The target is an archaeal S-adenosylmethionine decarboxylase proenzyme.

Target sequence: MMVPRGHHIIGEVFADPEVLDDLEFIREVLLEATGIAGLNVLDVKFHKFEPVGVSGIILISESHVAIHTWPEDGYAAIDIFTCGDVEKCWEAYRHIISRMNVKHHIEMEIKRGLIEDEK

Starting minibinder sequence: GTISIRFTIDEPKSEEEFLEKREEMYEYALRQLRAEGDPDNDRVIAQIEDLLAFNRRELAEARRRAS

Modelled complex:
Amino acid sequence: MMVPRGHHIIGEVFADPEVLDDLEFIREVLLEATGIAGLNVLDVKFHKFEPVGVSGIILISESHVAIHTWPEDGYAAIDIFTCGDVEKCWEAYRHIISRMNVKHHIEMEIKRGLIEDEK
Amino acid sequence: GTISIRFTIDEPKSEEEFLEKREEMYEYALRQLRAEGDPDNDRVIAQIEDLLAFNRRELAEARRRAS
């Protein structure tokens, strides 16, 4: 039986431009999400672009949570990779969706590094 | 209304396979939104149509490189 070494969540989200251009709010929400999901944060980097847009990454033990926004389009890309418990990543993702008042979202979960189950 | 769509796939073997799966996802999302018939979805439909169009161009390029 094949099992994955990791999971990659690639999300396409649609939200209000004001929310997507607010670096302090986005940083707050992503950090909240990692805390609620019990993810072990190692490093954090966020950047505000001119004239608009936010990019950020939270490095987690064998994982990451990343975002990039295009407020001019009301659109953001969210990226979560984990070698650990994917349900924690989905918990974090759902919190982000809720706090940012996302109207529509579509996402792919990609099962990475399939290997034979030795247990 | 609001759509929430999740596709779960195994790791694609190529850029072409990835783009084919993502095309399928966008097409599914559009079918769901259009079936609702909600005019409040017109903007997100247009945005996903743009994403799909870009995906199709990238897929055509990937196929040309493979030939």

All structures and effects on binding described here are computed by a model, not measured.

The M25D form of the binder is predicted to grip the target far less tightly than the starting design, which remains the current lead. Met25 sits in the binder's first helix and rests against the target's Met108. With aspartate there, the model cannot place the binder reliably, so there are no new contacts to inspect. A likely reason is that a short, charged side chain loses the hydrophobic contact and is costly to bury away from water.

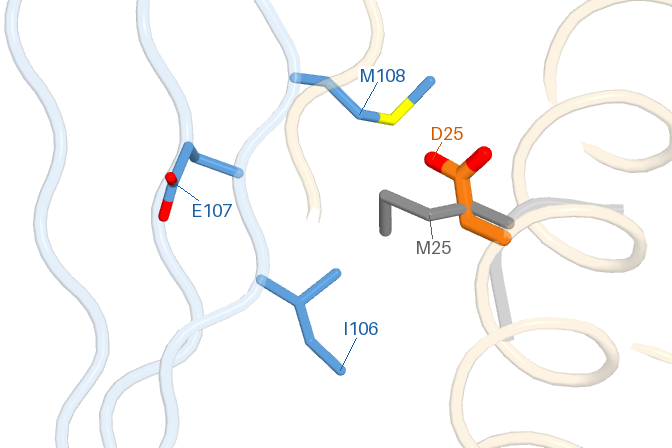
M25D is shown with the old side chain in gray, the new one in orange, and target residues Ile106, Glu107 and Met108 in blue. The close-ups each come from a single predicted structure, whose polar contacts are dashed; only those that persist from model to model count as bonds in the text.

For E11H, the model expects binding to fall sharply. Glu11 lies in the loop just after the binder's strand. It lies against the target's Arg112 and forms a salt bridge with it, while also hydrogen bonding to the target backbone at Lys111 and Gly113. The histidine variant yields no trustworthy bound structure. Histidine cannot supply a negative charge, which suggests that the pairing with Arg112 matters.

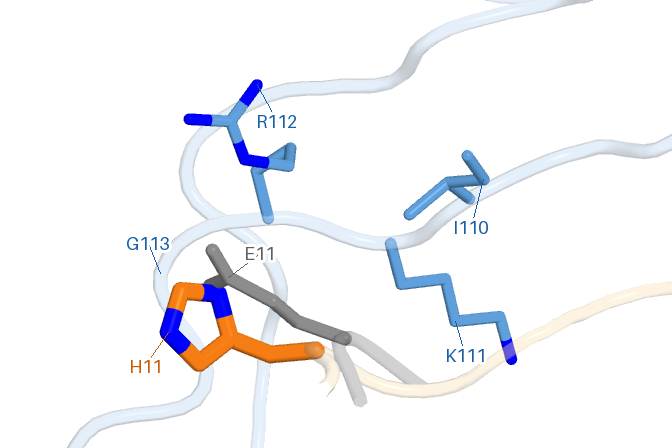
E11H is shown beside target residues Ile110, Lys111, Arg112 and Gly113.

The E11R/L51Y variant is compared with the current lead, and its predicted binding is far worse. Again, the model finds no dependable arrangement of the two proteins. Arginine at binder position 11 would put a positive charge beside the target's Arg112, plausibly turning attraction into repulsion. Leu51, in the binder's second helix, only grazes the target's Glu12 and Phe14, and a larger tyrosine might crowd them. The two effects cannot be separated here.

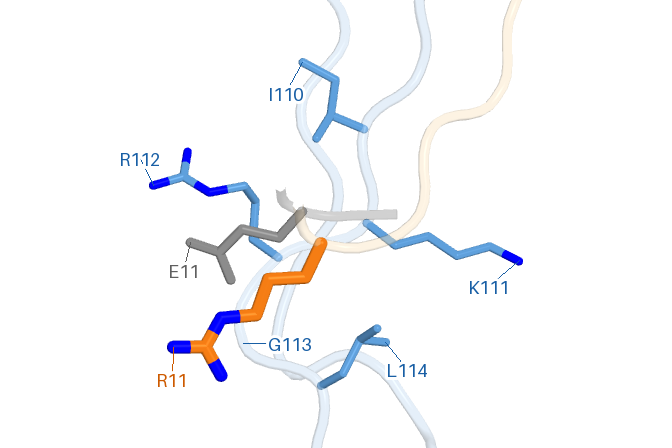
E11R is shown with the target segment from Ile110 to Leu114.

Swapping in F7M/I48L is predicted to make a stronger binder, and this variant becomes the current lead. Phe7, in the binder's strand, forms backbone hydrogen bonds with the target's Glu107 and Glu109, as neighboring strands do in a β-sheet. Met7 keeps these bonds and adds contact with the target's Met108, perhaps because a flexible side chain settles where a rigid ring cannot. In the binder's second helix, Leu48 touches the target's Phe14 as Ile48 did. Either substitution could be responsible, and both are carried forward.

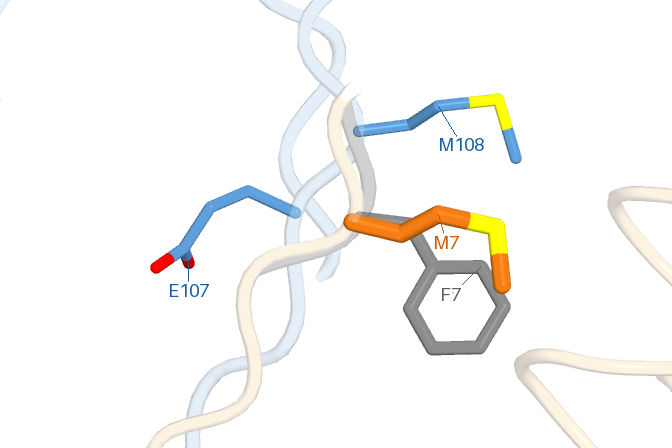
F7M is shown next to target residues Glu107 and Met108.

The binder with S4Q is expected to bind about as avidly as the current lead, and the substitution is not kept. Ser4, in the binder's strand, touches the target's His105 and hydrogen bonds to it. Glutamine keeps the contact but loses the bond, while elsewhere the binder's Leu51 comes against the target's Tyr75. The bond may be worth little, as is common where water can replace a partner, or the new contact may offset its loss.

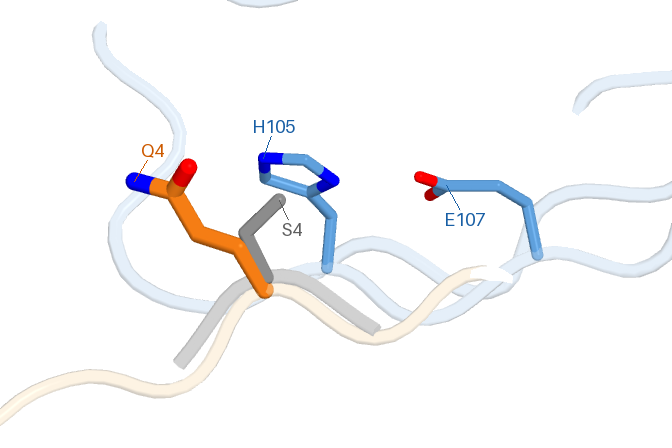
S4Q is shown near target residues His105 and Glu107.

Introducing G1D/I9V is predicted to lower binding, so the pair is dropped. The binder's first residue only brushes the target's His104, whether it is glycine or aspartate. In the binder's strand, Val9 retains the packing of Ile9 against the target's Met108 and Ile110, along with the backbone bonds to Glu109 and Lys111. The contacts therefore do not explain the loss. Valine, one carbon smaller, may fill the space less well, but the added charge at position 1 could also contribute.

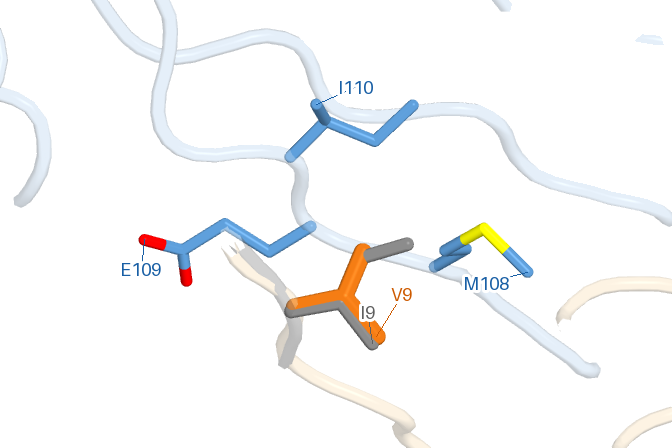
I9V is shown against target residues Met108, Glu109 and Ile110.

In the model, the I5M/R43W form grips the target about as tightly as the current lead, which stays in place. Like Ile5, Met5 in the binder's strand pairs with the target backbone at His105 and Glu107 and leans on Ile106. In the binder's second helix, Arg43 hydrogen bonds to the backbone of the target's Glu72, whereas Trp43 lies against the target's Phe14 and Gly74. Trading a polar bond for aromatic packing brings no net gain in this combination.

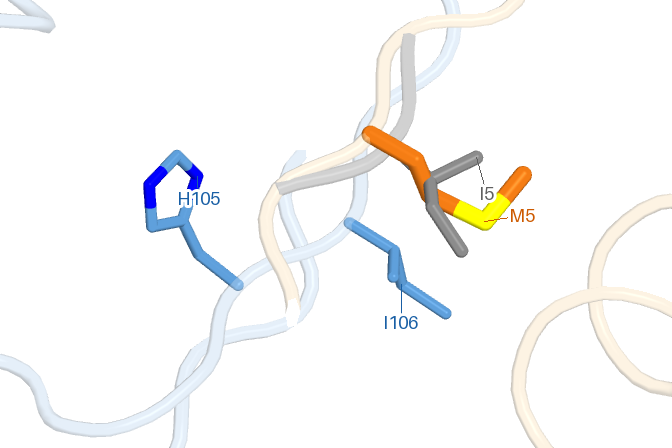
I5M is shown alongside target residues His105 and Ile106.

For V44P, the model expects binding to rise, and the variant becomes the current lead. Pro44, in the binder's second helix, touches the same target residues as valine, Phe14 and His104. The new packing appears elsewhere: the binder's Leu33, Arg43 and Gln47 now meet the target's His104, Asp73 and Tyr75, respectively. Proline usually disrupts the middle of a helix but can suit its first turn. Here its compact ring and restricted backbone may seat the helices more closely against the target.

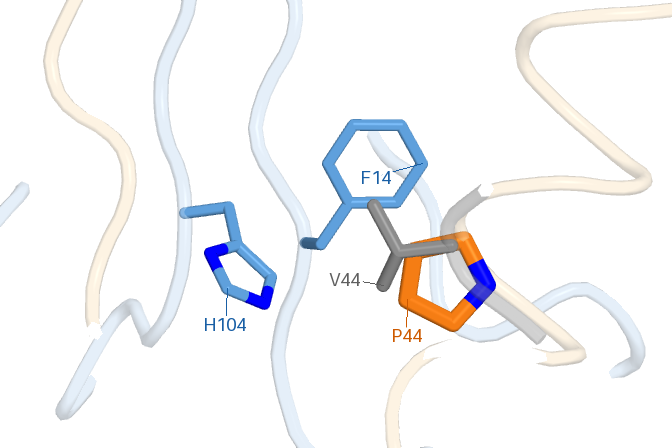
V44P is shown with target residues Phe14 and His104.

Set against the current lead, the F18E variant has far worse computed binding and is discarded. Phe18, in the binder's first helix, covers the target's Met108 and Ile110. Glutamate makes only glancing contact with the target's Ile110 and Arg112, and forms no salt bridge with that arginine. The binder's Met7 regains a contact with Met108 that comes and goes between designs, but this does not compensate. As with M25D, a charge seems poorly suited to this hydrophobic patch.

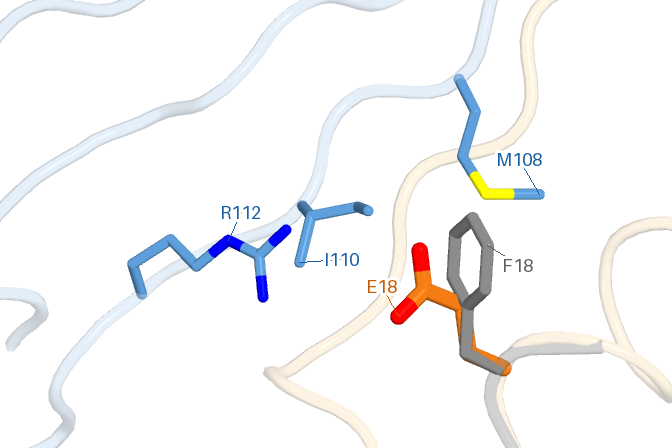
F18E is shown near target residues Met108, Ile110 and Arg112.

Swapping in T8D is expected to leave a weaker binder, so threonine stays. Thr8, in the binder's strand, rests against the target's Glu109, and aspartate puts a second negative charge close to that glutamate. The binder's Arg6 gains a salt bridge with Glu109 and is no longer near the target's Arg94, yet the balance is still unfavorable. Repulsion may contribute, as may the loss of threonine, whose β-branched shape suits a strand.

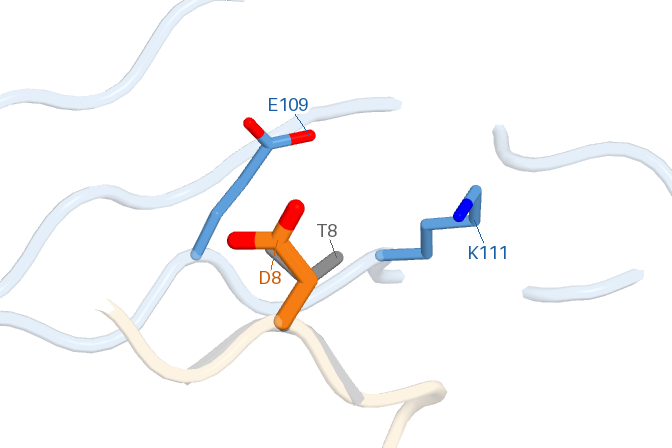
T8D is shown beside target residues Glu109 and Lys111.

The binder with P44M is predicted to bind far less avidly than the current lead, so proline is retained. Met44 still touches the target's Phe14 and His104, and the binder's Met7 picks up the target's Met108, so the contacts do not account for the drop. Valine, proline and methionine all reach the same partners from position 44. This suggests that compactness or backbone geometry is what distinguishes them.

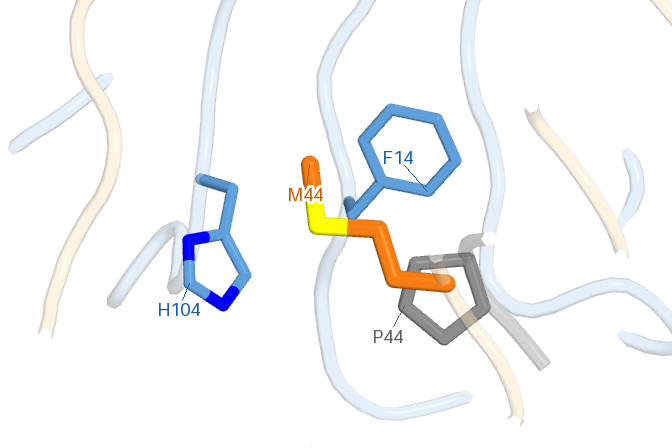
P44M is shown with target residues Phe14 and His104.

Introducing T8G lowers predicted binding, and the current lead is unchanged. With no side chain, the binder's Gly8 hardly reaches the target's Glu109, and glycine also tends to loosen a strand. Since both glycine and aspartate do worse here, charge repulsion cannot be the whole explanation at this position. Threonine probably contributes through its own packing and its preference for an extended backbone.

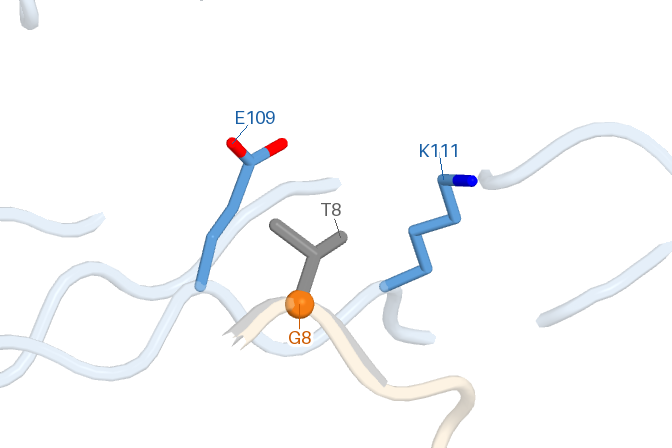
T8G is shown beside target residues Glu109 and Lys111.

The Q47E form of the binder is predicted to grip the target less tightly and is set aside. Gln47, in the binder's second helix, sits against the target's Phe14, Asp73 and Tyr75. Glutamate has nearly the same shape and keeps those neighbors, but brings a negative charge close to Asp73. The close match in shape points to charge as the cause, through repulsion or partial burial beside the aromatic rings.

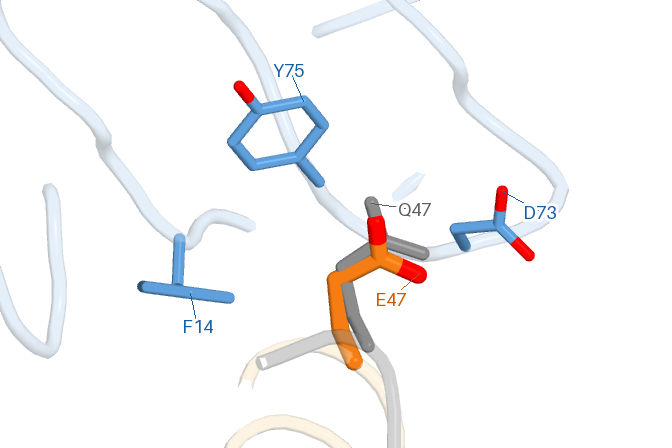
Q47E is shown among target residues Phe14, Asp73 and Tyr75.

For Q47V, the model expects binding to rise, and the substitution joins F7M, V44P and I48L in the current lead. The binder's Val47 meets the same target residues, Phe14, Asp73 and Tyr75, so no new partner explains the gain. The ordering of valine over glutamine over glutamate suggests that this partly aromatic site prefers a nonpolar side chain, which costs less to remove from water.

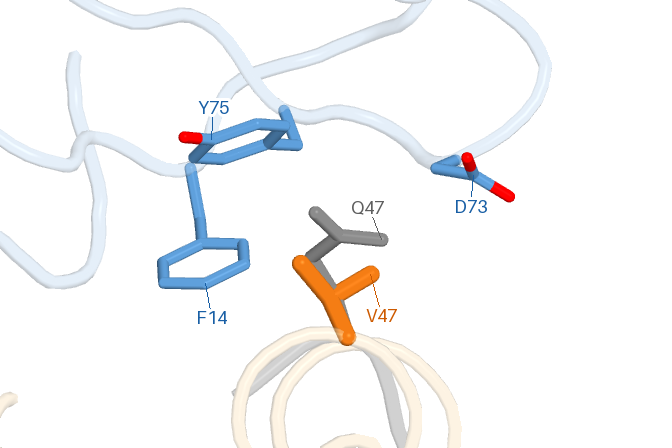
Q47V is shown among target residues Phe14, Asp73 and Tyr75.

The I9F/E11Y variant is weighed against the current lead, and its modelled binding is far worse, so neither substitution is kept. The binder's Phe9 preserves the backbone pairing and the contacts with the target's Met108 and Ile110. Its Tyr11 keeps the backbone bond to the target's Lys111 and lies against Ile110 and Arg112, but the salt bridge and the bond to Gly113 are gone. That loss fits the other variants lacking Glu11, although the bulk of Phe9 may also be a burden.

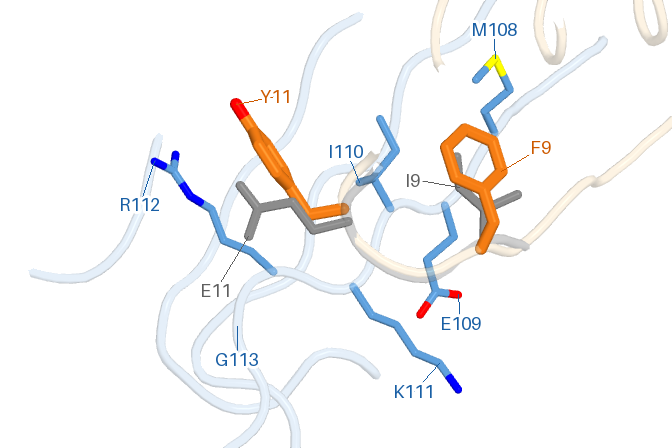
I9F/E11Y is shown along the target segment from Met108 to Gly113.

Swapping in S67Q is predicted to leave an about equally good binder, and serine stays. Position 67 is the binder's C-terminus, where neither side chain makes lasting contact with the target. Elsewhere, the binder's Tyr26 loses its packing against the target's Glu12, at no evident cost.

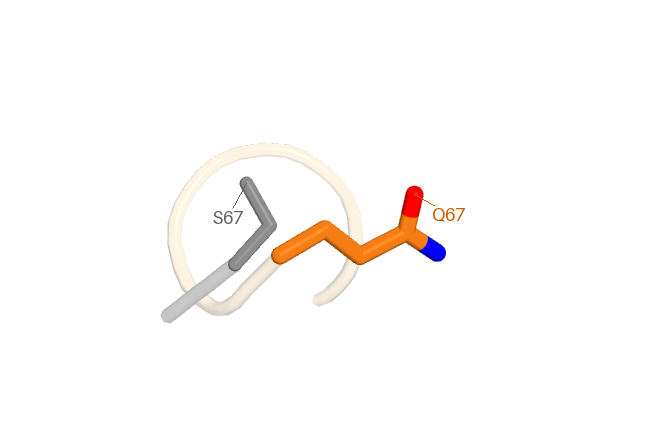
S67Q is shown with no target residue close enough to be drawn.

The binder with I3L/M25F is expected to bind about as avidly as the current lead, and the pair is not adopted. In the binder's strand, Leu3 keeps the contacts of Ile3 with the target's His104 and His105 and adds Ile106. The binder's Phe25 covers the target's Ile106 and Met108, as Met25 does, and also reaches Glu107. Added contacts thus need not improve the prediction. Taken with M25D, the result suggests that position 25 needs hydrophobic character more than one exact shape.

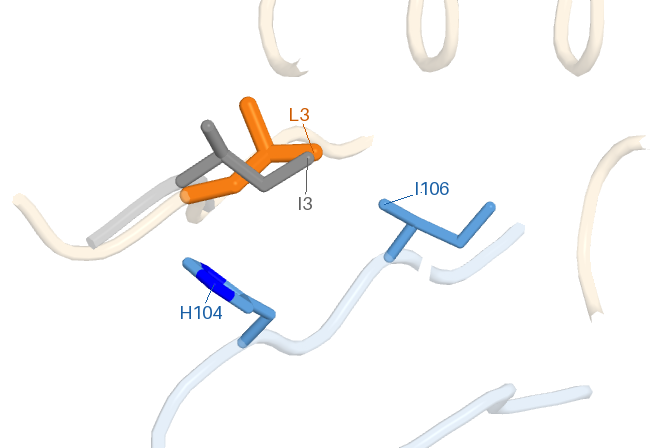
I3L is shown next to target residues His104 and Ile106.

The best design overall carries F7M/V44P/Q47V/I48L. It is predicted to bind far better than the starting design, and its interface is modelled with confidence.

Final sequence: GTISIRMTIDEPKSEEEFLEKREEMYEYALRQLRAEGDPDNDRPIAVLEDLLAFNRRELAEARRRAS

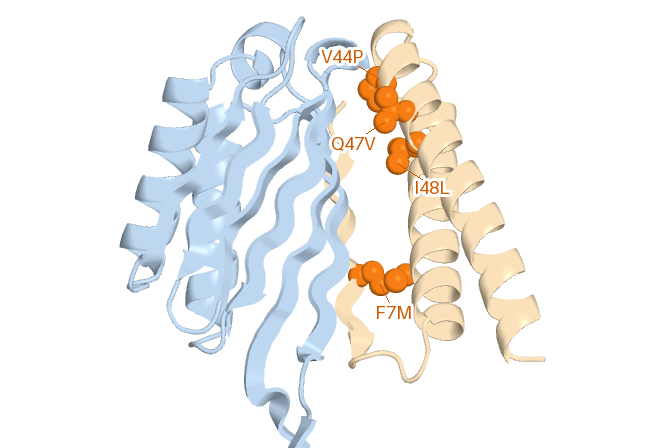
The whole final complex is shown with the target in pale blue, the binder in pale orange, and the side chains that differ from the start as orange spheres.

The predictions favor a binder that pairs its backbone with the target's strand from His104 to Lys111, using binder positions 3, 5, 7, 9 and 11. Along that stretch, they favor threonine at 8 and glutamate at 11, opposite the target's Glu109 and Arg112, respectively. The target's Ile106, Met108 and Ile110 are best covered by hydrophobic side chains, here the binder's Ile5, Ile9, Phe18 and Met25. Around the target's Phe14, the preferred binder helix has proline at 44 and a small nonpolar residue, valine, at 47. The binder's Met7 and Leu48 are supported only as a pair.

The changes to avoid, according to the same predictions, are replacing the binder's Glu11, putting negative charge on the hydrophobic patch through positions 18 or 25, and placing acidic residues at 8 or 47, beside the target's Glu109 and Asp73. Glycine at strand position 8 and a long methionine at 44 are also disfavored.